How does a small protein hold on to a surface that offers few large side chains to grip? This site, on a carboxypeptidase regulatory-like domain-containing protein from Alcaligenaceae, is largely loops rich in glycine, alanine and proline, with scattered aromatic and charged residues. Any polar group buried there gives up its water and needs a new partner.

Target sequence: MLKTRTRNHALSKAAASLCLVIGALASTAAWAQLPPTQTQNGVEYVSGGIGKEESDAFKAAQSQYPLALTFASQAQGSPAVAYAGNVQVVVRDEHDANVLNVTSPGPLFLARLSPGKYKVFATYEGETQSKQITIASEGSVDIRFLWKRPASGAD

Starting minibinder, 65 residues: MKLTDKEYAEFVRSLLEEGKELPDPKKPNILFEFQPIKEGYYKVTLEYRKGGKRVVRRYKIEVVN

The two are predicted to dock like this:
Amino acid sequence: MLKTRTRNHALSKAAASLCLVIGALASTAAWAQLPPTQTQNGVEYVSGGIGKEESDAFKAAQSQYPLALTFASQAQGSPAVAYAGNVQVVVRDEHDANVLNVTSPGPLFLARLSPGKYKVFATYEGETQSKQITIASEGSVDIRFLWKRPASGAD
Amino acid sequence: MKLTDKEYAEFVRSLLEEGKELPDPKKPNILFEFQPIKEGYYKVTLEYRKGGKRVVRRYKIEVVN
């Protein structure tokens, strides 16, 4: 039943309908093609990087954000590294308060954190990695998370 | 599948939304990778569990733009 949602049919047909929604959201003249920014606990962030145009926009905007995250995975026994999506991102300040708790649909994530010390947790396929970072008043910190996975679902 | 870049992005986002509705929330609902074979060629994998059984859907997509 629920796995038999005919995605191919509905998704193909829905592409035309989504143009209206995308057009409404992207009516600004700025052509960075970032998804709409969002705010949680006073922190501006944007997540995605799905598709070439969007990925290019993230890379072009990266230096404007104090924090940039990239998520990747590598199957054991493979030299290839793939971009990962559906990553849960939790950012805690130095008082262990969650300032961000969001799921990134794609491999790229940008956040405008205030200067200070933070812990960044990233969870992919139930595996959490963490890194401590320091955000300065200037510059951008570029953090990459890599998960090495068993070779499941052979290519 | 041949998709434009925007259609590819919409397709992937639709898979992510479907993953949120899948019945086994204790396991990763979606294993999601962009793995370019070469420029413009992608493999996308959706993996989830139904009744404790693993279900895997794989898509090979050529982005035409």
């Amino acid at each position: 039943m629920l796995k038999t949602r005919t995605r191919n049919h509905a998704l193909s047909k829905a592409a035309a309908s989504l143009c209206l929604v995308i057009g409404a959201l992207a009516s600004t003249a700025a052509w960075a093609q970032l998804p709409p920014t969002q705010t949680q606990n006073g922190v501006e962030y944007v997540s995605g990087g799905i598709g070439k145009e969007e990925s290019d926009a993230f890379k072009a905007a990266q230096s404007q954000y104090p924090l940039a995250l990239t998520f990747a995975s590598q199957a054991q026994g493979s030299p290839a590294v793939a971009y990962a999506g559906n990553v849960q991102v939790v950012v805690r300040d130095e008082h262990d308060a969650n300032v961000l708790n969001v799921t990134s649909p794609g491999p790229l994530f940008l956040a405008r954190l205030s200067p200070g010390k933070y812990k960044v947790f990233a969870t992919y396929e139930g595996e959490t990695q963490s890194k401590q970072i320091t955000i300065a008043s200037e510059g951008s910190v570029d953090i990459r998370f890599l998960w090495k996975r068993p070779a499941s679902g052979a290519d | 599948m041949k998709l434009t870049d925007k259609e590819y992005a919409e397709f992937v986002r639709s898979l992510l939304e479907e993953g949120k509705e899948l019945p086994d929330p204790k396991k990763p609902n979606i294993l999601f990778e962009f793995q370019p074979i070469k420029e413009g060629y992608y493999k996308v994998t959706l993996e989830y569990r139904k009744g404790g059984k693993r279900v895997v859907r794989r898509y090979k997509i050529e982005v035409v733009n």

All structures and binding outcomes here are computed, and none is measured. Each trial mutates the incumbent, the best design so far, and is compared with it. Mutations always refer to binder residues.

## Trial 1: F34Y

What does F34Y, which adds a hydroxyl to a ring on the first strand, do?

Prediction: Computed binding stays about level, and the incumbent remains. Like phenylalanine, tyrosine lies against target Y83 and P107 and pairs with the Y83 backbone. Its new hydrogen bond to the target's G49 backbone may only repay the cost of taking the hydroxyl out of water.

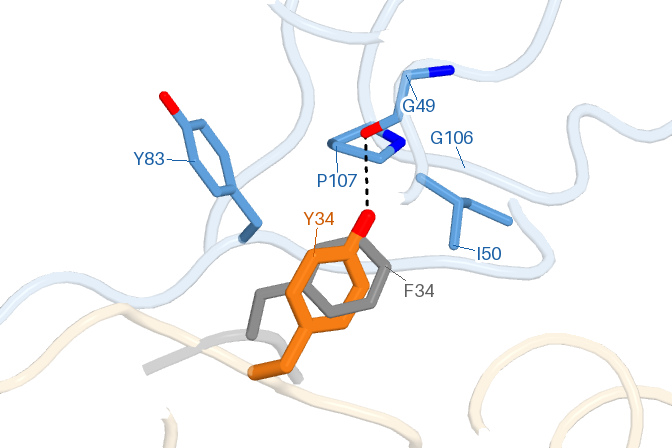
F34Y near target G49, Y83 and P107, with the old side chain gray, the new one orange and target residues blue. Each close-up shows one of several predicted models, with close polar atoms joined by dashes; the text follows the consensus of the predictions, so the two can differ.

## Trial 2: G19A

How does G19A, in the binder's first helix, fare?

Prediction: It comes out ahead in the prediction, and G19A is carried forward. Neither residue has a steady contact with the target, so the interface offers no explanation. Alanine favors helices more than glycine does and may steady the fold.

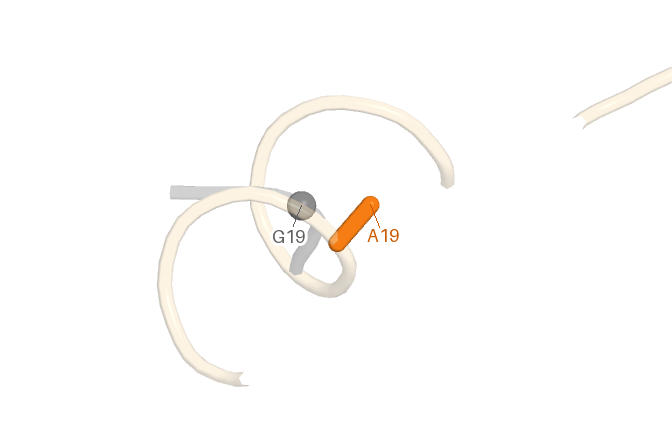
G19A, with no target residue close enough to draw.

## Trial 3: R13H+N29S

What follows from R13H+N29S, in the first helix and a loop?

Prediction: Computed binding goes down sharply, and the variant cannot be placed reliably. In the incumbent, R13 rests against target I50 and forms a salt bridge with E54, while binder N29 touches target E125. Histidine, shorter and mostly neutral, is probably a poor substitute in that bridge, but the two mutations cannot be separated.

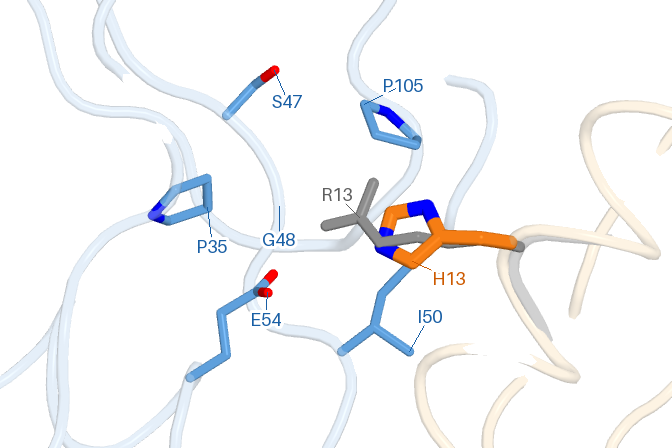
R13H near target I50 and E54, with the variant laid onto the earlier design's pose.

## Trial 4: N29D

Does N29D, which turns a loop amide into an acid, matter?

Prediction: The variant falls behind in the prediction. Asparagine sits against target E125, whereas aspartate only grazes E125 and G126. Repulsion between the acids is a plausible cause, even though the backbone of binder L31 gains a hydrogen bond to E125.

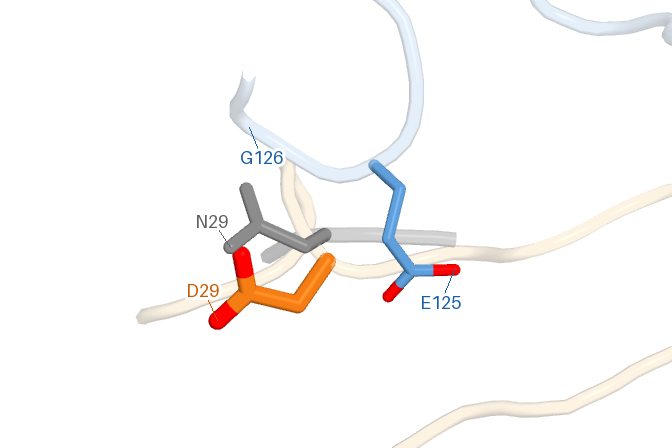
N29D beside target E125 and G126.

## Trial 5: F32Y

What is the effect of F32Y, on the first strand?

Prediction: Computed binding goes down. Tyrosine keeps the backbone's hydrogen bonds to target G85 and Y124 and still covers G85, but loses phenylalanine's contact with N86. Binder L16 also leaves target N86, and binder E33 fits less closely against target S73. The hydroxyl finds no partner on the target and may crowd its neighbors.

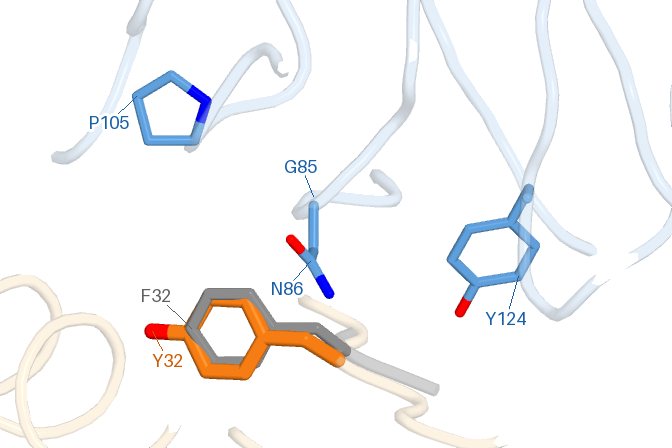
F32Y among target G85, N86, P105 and Y124.

## Trial 6: D5H+L16M

How does the first helix respond to D5H+L16M?

Prediction: The pair lands far behind in the prediction, with no dependable placement. The incumbent's D5 nestles against target G51 and K52 and hydrogen-bonds to the backbone of K52 and E53; its L16 meets target N86 and P105. Either set of contacts could be disturbed, so neither mutation can be singled out.

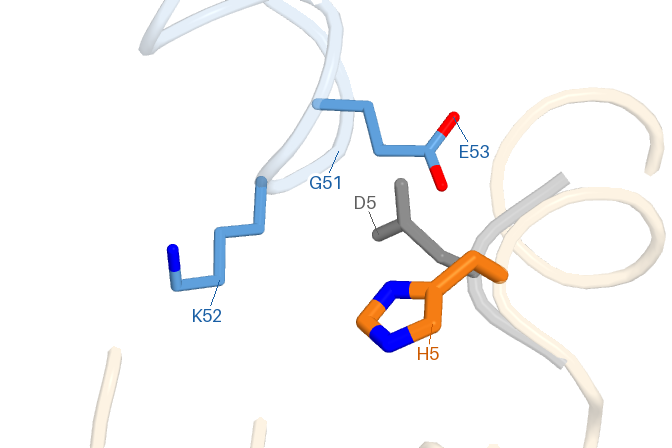
D5H near target G51, K52 and E53, with the variant laid onto the earlier design's pose.

## Trial 7: L31E+Q35P

What happens with L31E+Q35P, both on the first strand?

Prediction: Computed binding goes down, and the binder shifts position. L31 lies against target E125 and R149; glutamate instead forms a salt bridge with R149 and hydrogen bonds to S73 and Y124. Binder Q35 contacts target A82, while proline only brushes Y83.

Binder residues 27 to 29 find new contacts, but F32 loses its backbone pairing with target G85, and E33 loses target S73. Proline suits strands poorly, and the new glutamate may compete with binder E33. Either could outweigh the gains.

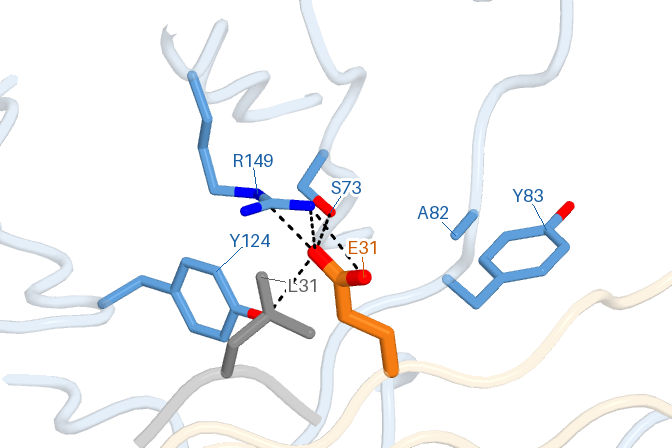
L31E near target S73, Y124 and R149, with the old binder laid onto the new pose.

## Trial 8: F32S+F34L

Where does F32S+F34L, replacing two strand rings, leave the design?

Prediction: It ends up far behind in the prediction. Serine makes only glancing contacts, losing F32's hold on target G85, N86 and Y124. Leucine still touches target Y83, but loses F34's backbone pairing and its contact with P107. Between them, binder E33 lets go of target S73 and R149. Together, the rings appear to keep the strand seated.

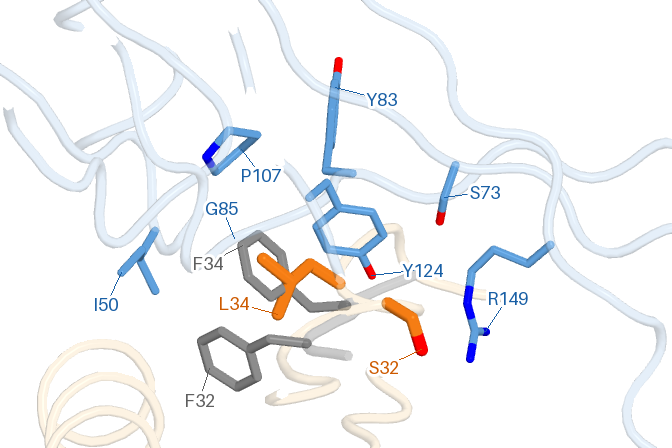
F32S and F34L near target Y83, G85, P107 and Y124.

## Trial 9: Y8F+F34Y

What comes of Y8F+F34Y, which removes a hydroxyl from the helix and adds one to the strand?

Prediction: Computed binding goes up, and both mutations join the incumbent. F8 covers target G51 as tyrosine does, and Y34 again adds a hydrogen bond to the target's G49 backbone. Binder I30 reaches target N86 and binder R58 engages target A154, while E33 loosens against target S73.

F34Y alone makes no clear difference in trial 1, which points toward Y8F or the combination. That comparison lacks G19A, however, so the credit stays unassigned.

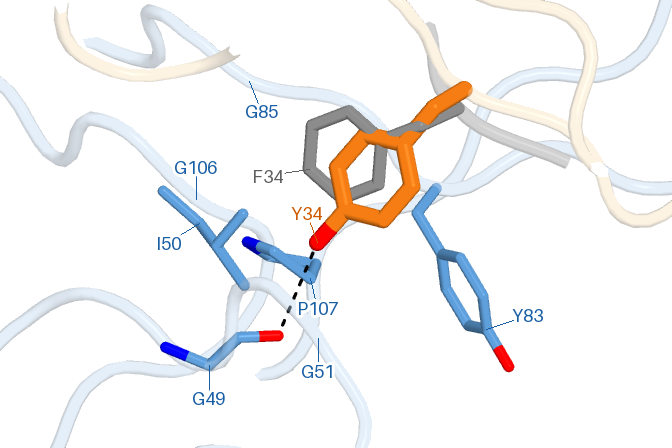
F34Y near target G49, I50, Y83 and P107.

## Trial 10: R13K

How does R13K, exchanging one positive side chain for another, compare?

Prediction: Computed binding drops steeply. Lysine keeps both the contact with target I50 and the salt bridge to E54, and the only loss is binder R58's hydrogen bond to the target's A154 backbone. These contacts do not explain so large a fall. Arginine's broad, flat tip may fit here in a way that lysine and histidine cannot.

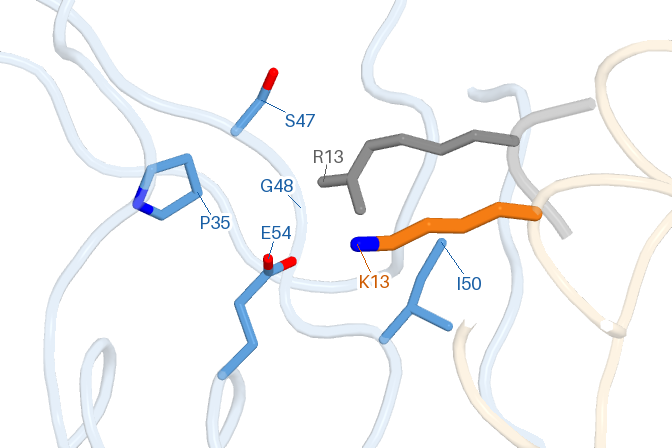
R13K beside target G48, I50 and E54.

## Trial 11: A9K+Y34F

What does A9K+Y34F, spanning helix and strand, bring?

Prediction: This variant comes out far behind in the prediction. Lysine keeps alanine's contact with target I50 and adds a salt bridge to E54. Phenylalanine gives up the hydrogen bond to target G49, and binder R58 no longer rests against target A154. Since the two rings perform alike in trial 1, suspicion falls on lysine crowding the space near binder R13, though it is never tested alone.

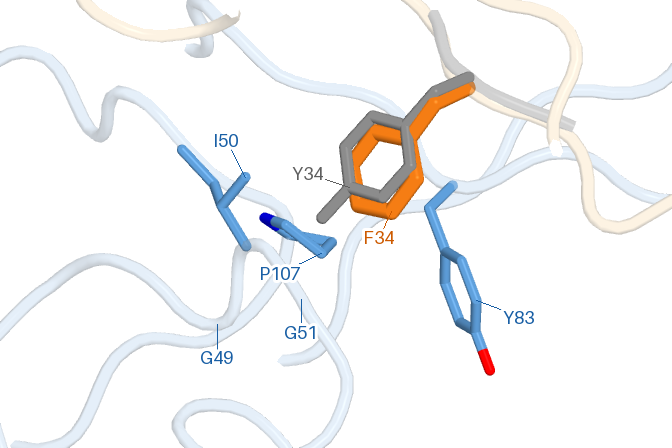
Y34F near target G49, Y83 and P107.

## Trial 12: L16Y+Q35N

What results from L16Y+Q35N, which enlarges a helix residue and shortens a strand residue?

Prediction: Computed binding goes down by a wide margin. Tyrosine keeps leucine's contacts with target N86 and P105 and extends to T103. Asparagine loses glutamine's contact with target A82 and finds no steady replacement, and binder R58 slips from target A154. Extra bulk, lost reach or both may be responsible.

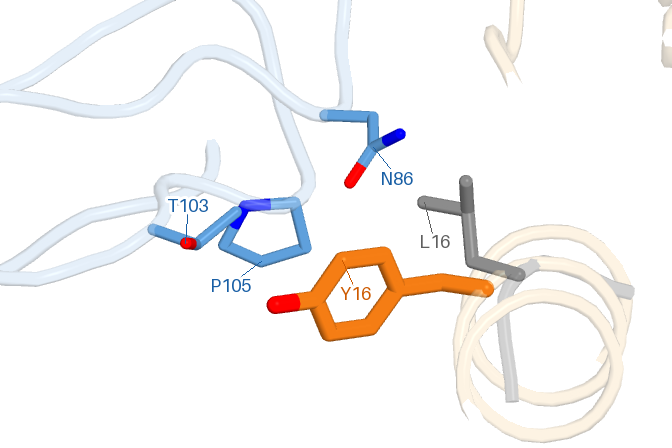
L16Y against target N86, T103 and P105.

## Trial 13: L22N+V64I

Does L22N+V64I, in two binder loops, make a difference?

Prediction: The pair comes out ahead in the prediction and is kept. Neither position steadily touches the target, before or after. Elsewhere, binder F32 gains contacts with target I50 and N86, and the backbone of binder L31 hydrogen-bonds to target E125. One or both mutations may act indirectly, by adjusting how the fold presents its strand.

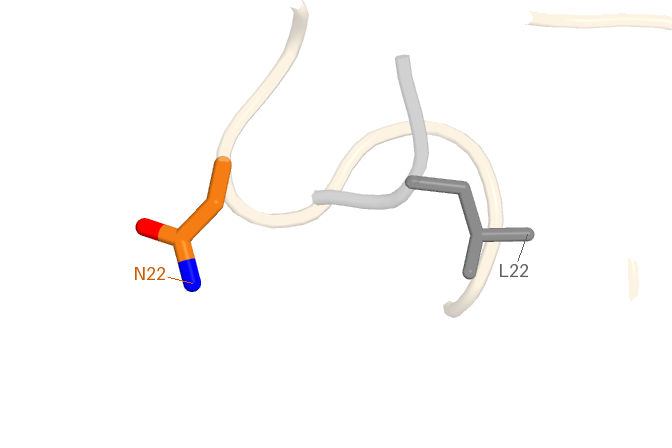
L22N, with the old binder laid onto the new pose and no target residue near enough to draw.

## Trial 14: Q35R

How does the first strand take Q35R?

Prediction: Computed binding goes up, and this variant becomes the incumbent. Glutamine touches only target A82, whereas arginine stretches along A80, V81 and A82, although binder P36 loses contact with target Y83. No salt bridge appears, so reach across this nonpolar loop is a likelier benefit than charge. That fits the poor contact made by the shorter proline and asparagine.

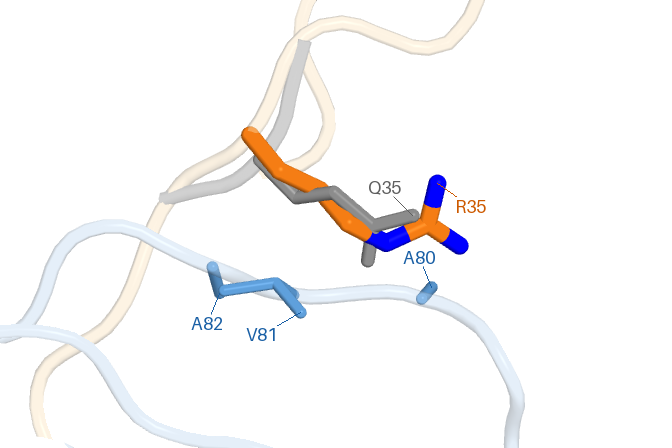
Q35R along target A80, V81 and A82.

## Trial 15: D5L

What happens when D5L swaps a helix acid for a nonpolar side chain?

Prediction: The design falls far behind in the prediction, and its placement is uncertain. Aspartate sits close to the like charge of target E53, yet hydrogen-bonds to the backbone of K52 and E53, where a target helix begins. It probably caps that helix's exposed NH groups, which leucine's side chain cannot do.

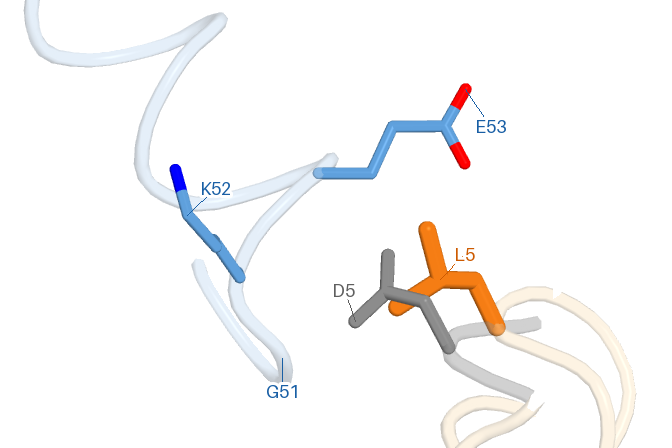
D5L near target G51, K52 and E53, shown in close-up.

## Trial 16: I30F

What about I30F, in the loop leading into the first strand?

Prediction: There is a large fall in computed binding. The backbone of I30 hydrogen-bonds to target E125; phenylalanine loses that bond and leans against target N86. Binder L16 and F32 both lose N86, and F32 also leaves target I50. The ring seems to win its contact by displacing its neighbors.

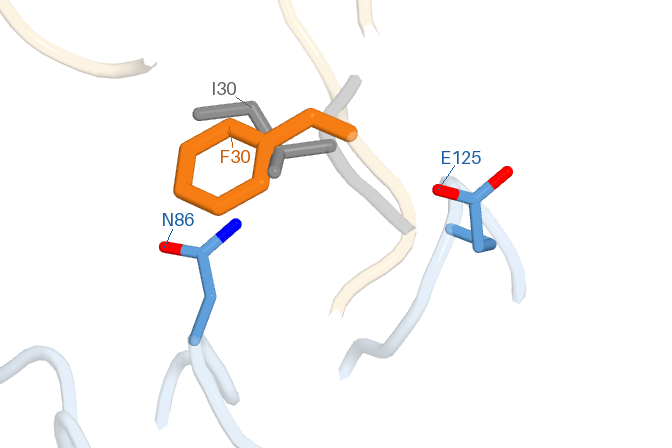
I30F near target N86 and E125.

## Trial 17: D5T

How does D5T, a small, polar and uncharged replacement, perform?

Prediction: It comes out far behind in the prediction. Threonine touches target E53 but loses aspartate's backbone hydrogen bonds and its contacts with G51 and K52. Binder Y42 gains a hydrogen bond to the target's K52 backbone, while binder F32 loses target I50 and N86, and R35 loses target V81. Alongside the histidine and leucine variants, this suggests that the helix start needs a carboxylate.

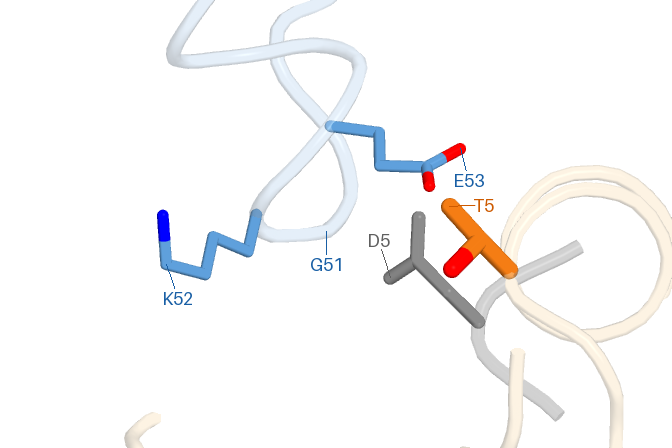
D5T beside target G51, K52 and E53.

## What this target wants

The best design is that of trial 14, carrying Y8F+G19A+L22N+F34Y+Q35R+V64I. It comes out far ahead of the start in the prediction, with a confidently modelled interface.

Final sequence: MKLTDKEFAEFVRSLLEEAKENPDPKKPNILFEYRPIKEGYYKVTLEYRKGGKRVVRRYKIEVIN

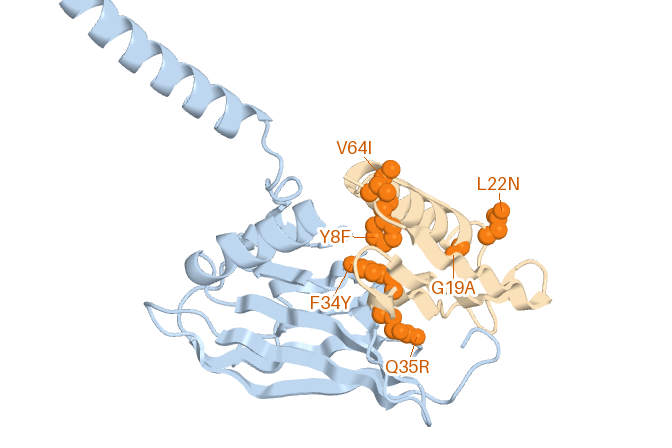
The final complex, with the target pale blue, the binder pale orange and side chains that differ from the start as orange spheres.

On the binder's helix, the predictions favor aspartate at 5 for the target's K52 and E53 backbone, and arginine at 13 for target I50 and E54. Between them, binder F8 covers target G51, and the compact A9 and V12 meet target I50. Binder L16 reaches target N86 and P105.

On the strand, they favor phenylalanine at 32 and an aromatic ring at 34, with the backbone paired to target G85 and Y83, and a long arginine at 35 along target A80 to A82. Binder E33, never mutated, forms a salt bridge with target R149 and hydrogen bonds to S73 and Y124. Changes away from the interface can also raise computed binding.

The predictions argue against replacing binder D5 or R13, even with similar chemistry, and against an acid at 29, a ring at 30 or a hydroxyl on the ring at 32. A new salt bridge or contact is a poor bargain when it comes at the expense of the backbone hydrogen bonds and close fit already there.